Mutations in a minibinder against Scavenger receptor cysteine-rich type 1 M130

The target, from Paramuricea clavata and possibly a single domain of the protein, has the sequence: MKTIYDNERAQDSRRSPRVGQSRFAILGDSMLKQINARRIQQGMKHKIVVKTFPGAGIKEMNHYVKPTLLTAPNKLILHVGTNDLQRMTPDELLTHVQKLGESITRENGNIELVLSEIITRNDDKTLADKVNEYNKGLAQLCIERNWCLIRHNNIDVNHLNNYGLHLNKQGTSVLAKNIKQFLNRN

The starting minibinder has 63 residues: MTEEEKKQARFDEYMEIMTFHSGKIKKLLAKVQADPGDLEALDEIENLADLIYILIKQIKKEN

The site spans target helix residues K33, E60, H63, Y64, K66, P67, T68, L70 and T71, strand residues L27, K51, T52 and F53, and loop residue P54. Binder helix 1 lies along the stretch from target E60 to L70, while helix 2 reaches across both strand and helix residues. All structures and effects are computed rather than measured, each effect coming from a comparison of predicted interfaces. Mutations are always in the binder and are made on the running best, initially the starting design.

1. Relative to the running best, E13M, E40Q and L48M together seem to disfavor predicted complex formation. Beforehand, E13 and E40 form salt bridges with target K66 and K33, and L48 rests against target F53 and Y64. The mutant cannot be placed reliably, so its contacts are unknown. Losing the charge pairs is a plausible cause, but no mutation is isolated.

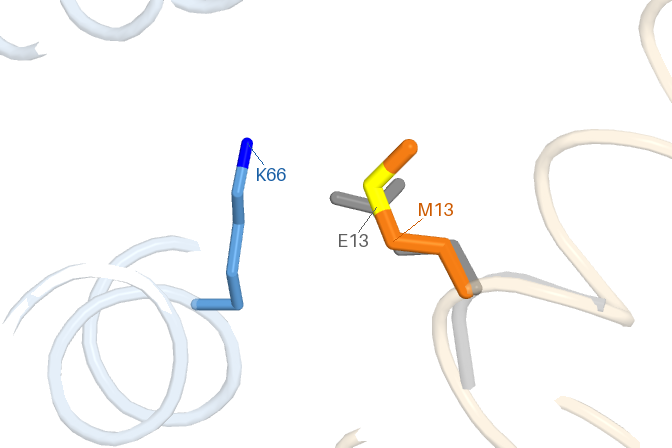
E13M, overlaid on the earlier pose beside target K66, with the old side chain gray, the new one orange and the target blue. Here and below, any dashes link polar atoms that lie close in one sampled model; the text follows the consensus of the predictions, so the two can differ.

2. D50E leaves the modelled complex about as stable as before and is not kept. Either acid at this helix 2 position forms a salt bridge with target K51, so the extra methylene appears to add little.

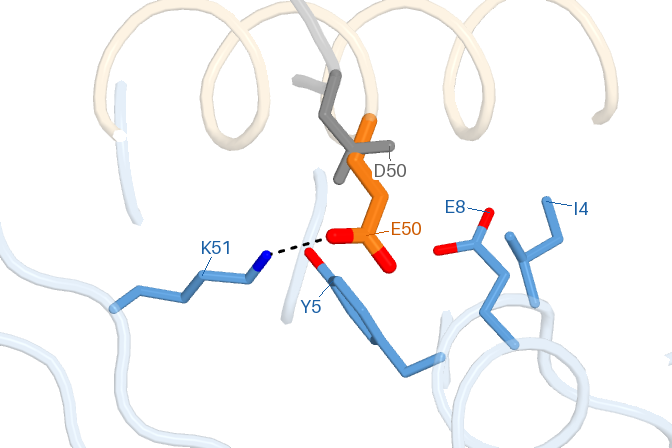
D50E with target I4, Y5, E8 and K51.

3. As for H21F, the binder is predicted to end up binding far better, and this design becomes the running best. On helix 1, H21 lies against target H63 and Y64; F21 keeps both and also reaches target P67. A larger, nonpolar ring probably suits this patch of aromatic and proline rings, since it can be buried without stripping water from polar nitrogens.

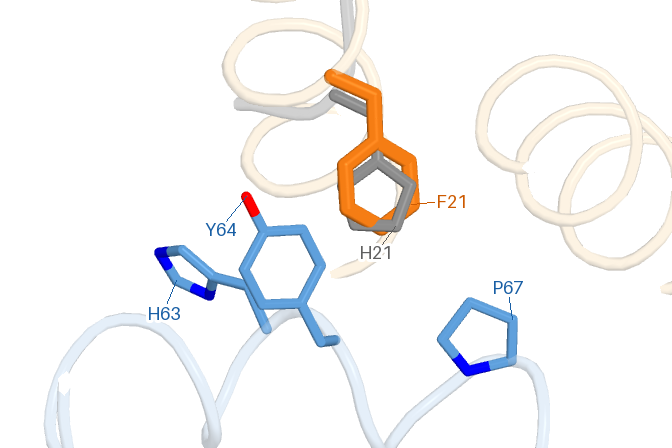
H21F with target H63, Y64 and P67.

4. F20I, D43N and L51F make the binder stick more tightly in the prediction, and all are carried forward. F51, on helix 2, retains the leucine's contacts with target K51, F53 and P67 and adds Y64. I20 keeps target H63 but gives up E60 and Y64, while residue 43 has no steady contact in either form. Elsewhere, N47 gains packing against target K51 and F53, E40 trades its bridge to target K33 for contact with P54, and F21 loses target P67. Fuller aromatic packing at position 51 may explain the gain, although the mutations are not separated here.

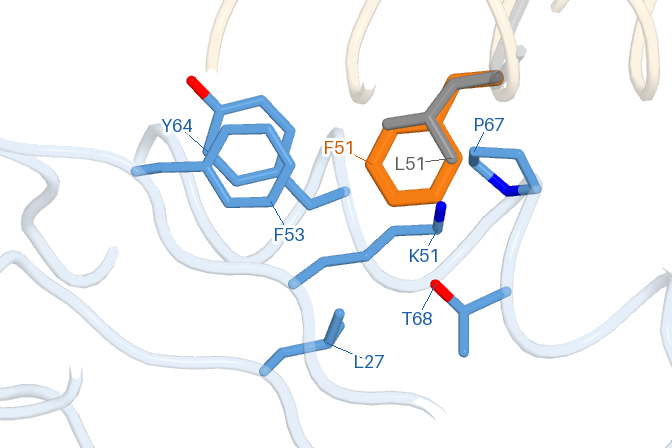
L51F among target L27, K51, F53, Y64, P67 and T68.

5. Swapped into the running best, E44R and L55I severely impair predicted binding. These helix 2 positions still touch target P54 and P67, respectively, but the binder shifts. E13, Y14 and E40 lose their packing against target K66, L70 and P54, although F21 regains target P67 and N47 gains a hydrogen bond to target K51. Either the charge reversal or the beta-branched isoleucine could unsettle the fit.

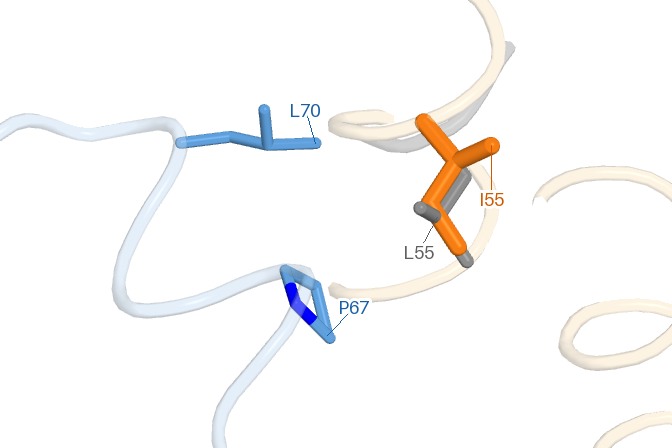
L55I beside target P67 and L70.

6. Swapping in E40S and D50L is expected to leave a weaker binder. S40 only grazes target P54, and L50 loses the salt bridge to target K51, scarcely reaching it. N47 exchanges a hydrogen bond to the target T52 backbone for one to K51, and Y14 and E44 lose target L70 and P54. The lost charge pair and thinner packing may both contribute.

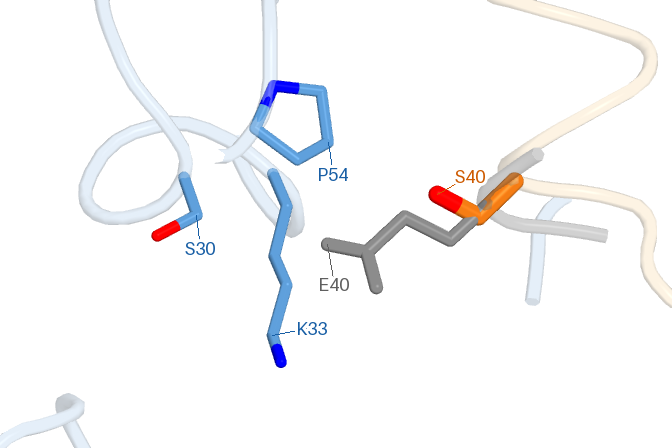
E40S with target S30, K33 and P54.

7. Compared with the running best, F51N seems to disfavor formation of the modelled complex. F51 spans target K51, F53, Y64 and P67, whereas N51 hydrogen bonds to target K51 and packs only against P67. The binder shifts, with F21 moving from target H63 to F53. A small polar side chain apparently cannot replace the nonpolar bulk here.

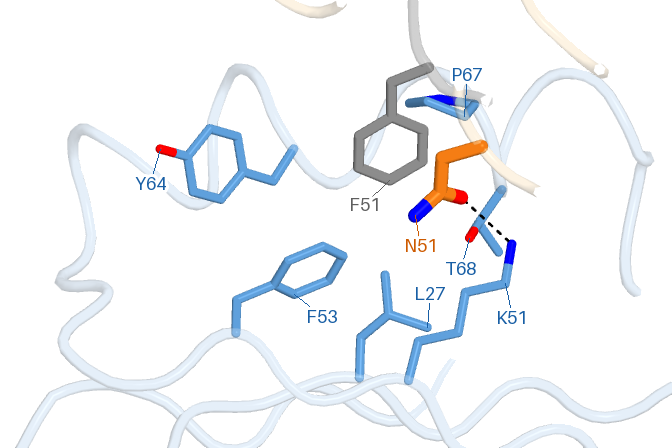
F51N among target L27, K51, F53, Y64, P67 and T68.

8. I20V, F51L and L55F leave the predicted stability of the complex about the same, and the running best stands. Despite a shift in pose, V20 still meets target H63 and L51 keeps the partners of F51. F55 extends from target P67 to K66 and L70. That broader contact may offset the smaller side chains, or each mutation may simply matter little.

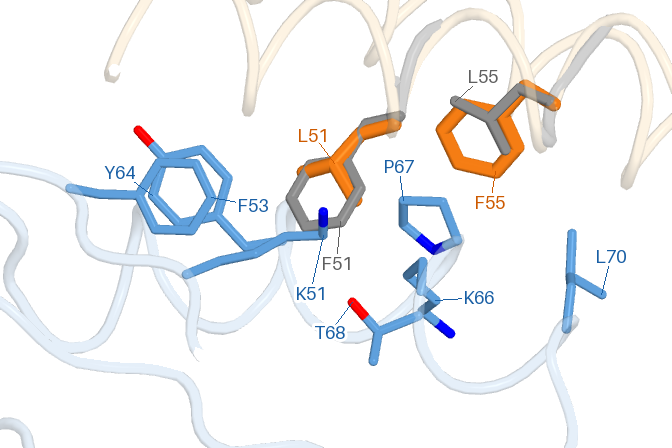
F51L and L55F with target K51, F53, Y64, K66, P67, T68 and L70.

9. With F21Y and Q58L, the binder ends up binding far worse in the prediction. F21 had lain against target H63 and Y64, and Q58, on helix 2, against target L70. No dependable pose emerges for the mutant. Burying the tyrosine hydroxyl could be costly, but Q58L may also be responsible.

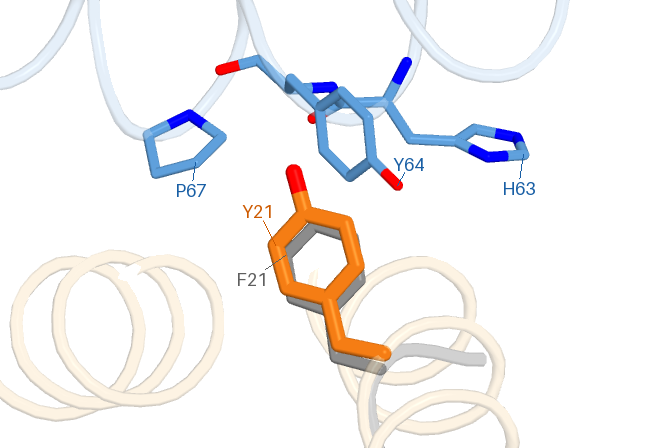
F21Y, overlaid on the earlier pose, with target H63, Y64 and P67.

10. I17L and Y53G are predicted to make the binder stick more tightly, giving a new running best. L17, on helix 1, touches target H63 and K66 just as I17 does, and binder position 53 has no lasting contact before or after. F21 regains target P67, perhaps through a subtle repacking, but the contacts do not clearly explain the gain.

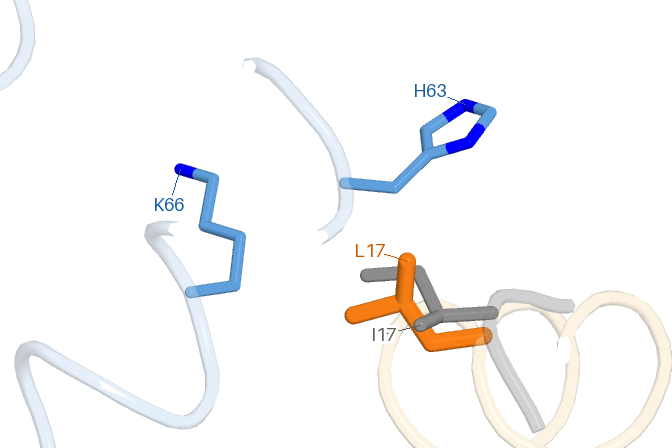
I17L beside target H63 and K66.

11. Introduced into the running best, F21L, N43D and F51L impair computed binding. L21 holds target Y64 but loses H63 and P67, and E13 no longer packs against target K66. L51 keeps the partners of F51, while D43 gives up only a glancing contact with target T52. The reduced reach at position 21 is the likeliest cause, though it is not isolated.

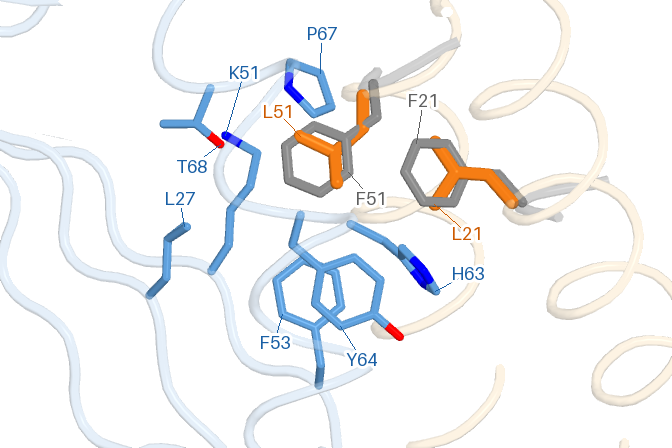
F21L and F51L with target L27, K51, F53, H63, Y64, P67 and T68.

12. Swapping in Y14K, L17W and E44R is predicted to leave a much weaker binder. The original residues contact target L70, the H63 and K66 pair, and P54, respectively; the mutant's placement is too uncertain to interpret. Tryptophan may crowd the target helix, and the added positive charge may be unwelcome at a site bearing several lysines.

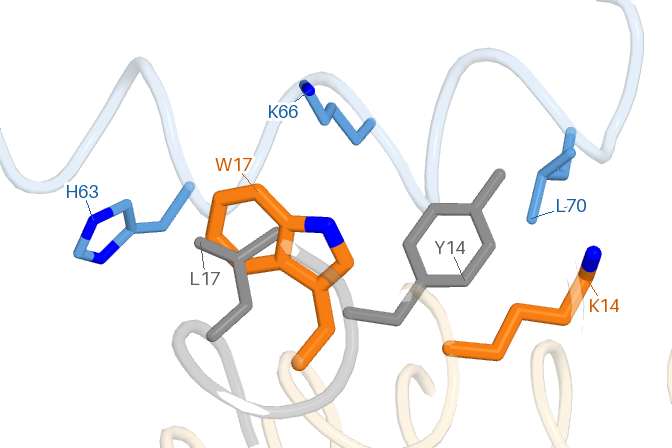
L17W and Y14K with target H63, K66 and L70.

13. Relative to the running best, F21W and D50Q seem to disfavor predicted complex formation. W21 covers target H63, Y64 and P67 as F21 does, but Y14 and I20 lose target L70 and H63. Q50 replaces the salt bridge to target K51 with a hydrogen bond. The bulkier ring may displace its helix 1 neighbours, and the neutral amide may be a poorer partner for lysine.

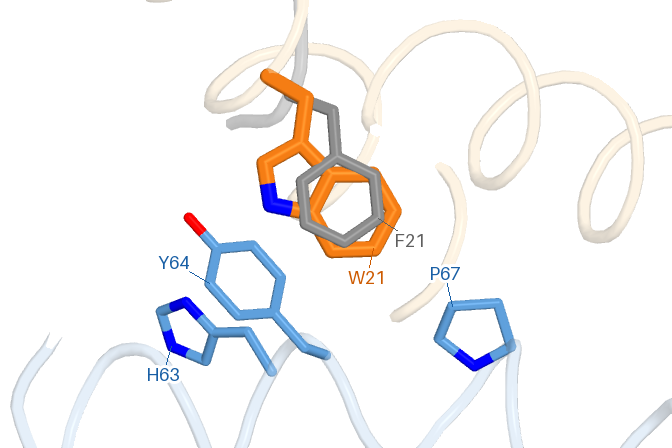
F21W with target H63, Y64 and P67.

14. D50E, now in the newer background, leaves the modelled complex essentially unchanged and is not adopted. The salt bridge to target K51 persists, again suggesting that the flexible lysine accommodates either length of acid.

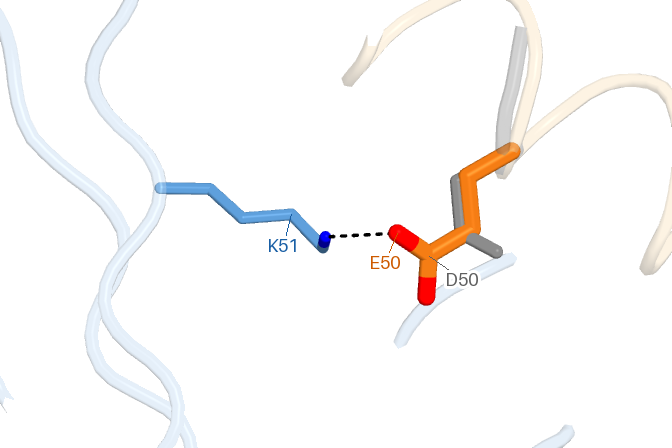
D50E beside target K51.

15. As for E44R alone, the binder is predicted to bind worse. R44 still touches target P54, but nearby binder residue L48 loses target Y64. Replacing an acid with a long, positive side chain probably suits this lysine-bearing surface poorly, and may have contributed to the losses in designs 5 and 12.

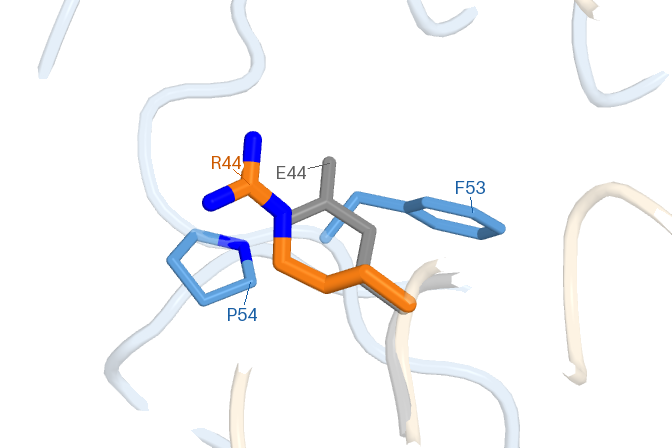
E44R with target F53 and P54.

16. F21Y and I54K make the binder stick far less tightly in the prediction. It adopts a different pose, in which Y21 hydrogen bonds to target H63 and lies against H63 and K66, leaving Y64 and P67. On helix 2, I54 had covered target P67, L70 and T71, whereas K54 finds no steady partner. Both mutations bring polar groups to largely nonpolar contacts, which plausibly explains the loss.

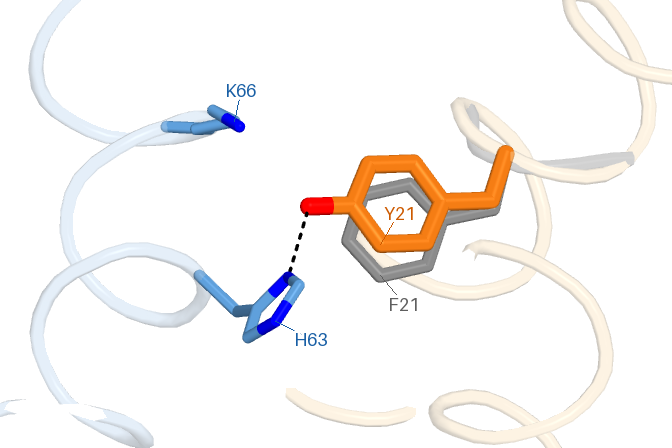
F21Y with target H63 and K66, the old binder overlaid on the new pose.

The best design overall is design 10, which carries I17L, F20I, H21F, D43N, L51F and Y53G. It is predicted to bind far better than the start, with a confidently modelled interface.

Its sequence is: MTEEEKKQARFDEYMELMTIFSGKIKKLLAKVQADPGDLEALNEIENLADFIGILIKQIKKEN

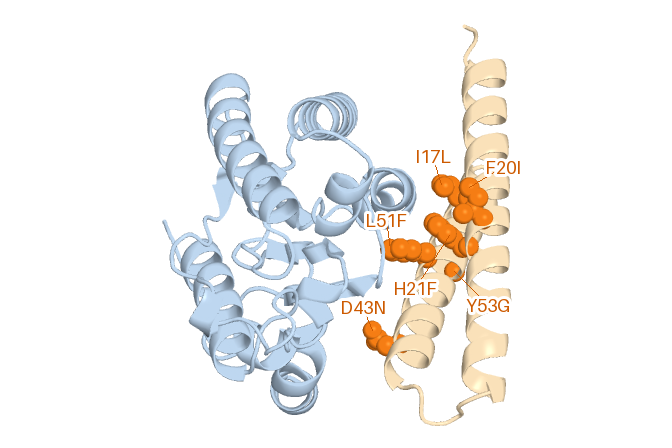
The final complex, with the target pale blue, the binder pale orange and side chains that differ from the start as orange spheres.

The predictions favor a nonpolar core over target F53, H63, Y64 and P67. Phenylalanine at binder position 21 has the clearest support; designs with leucine, tryptophan or tyrosine there fare worse, though always alongside other mutations. Binder position 51 needs a sizeable hydrophobe such as phenylalanine, with leucine tolerated in one combination. Binder L17, I20, L48, I54 and L55 surround this core, and Y14 and Q58 cover target L70.

At the rim, the predictions favor acids: E13, E40 and either D50 or E50 pair with target K66, K33 and K51, respectively, and E44 sits against target P54. Binder N47 adds a hydrogen bond to the target T52 backbone. The changes to avoid are arginine at binder position 44 and a small polar residue at 51 and, less certainly, removing the rim acids or placing a hydroxyl or charge in the core.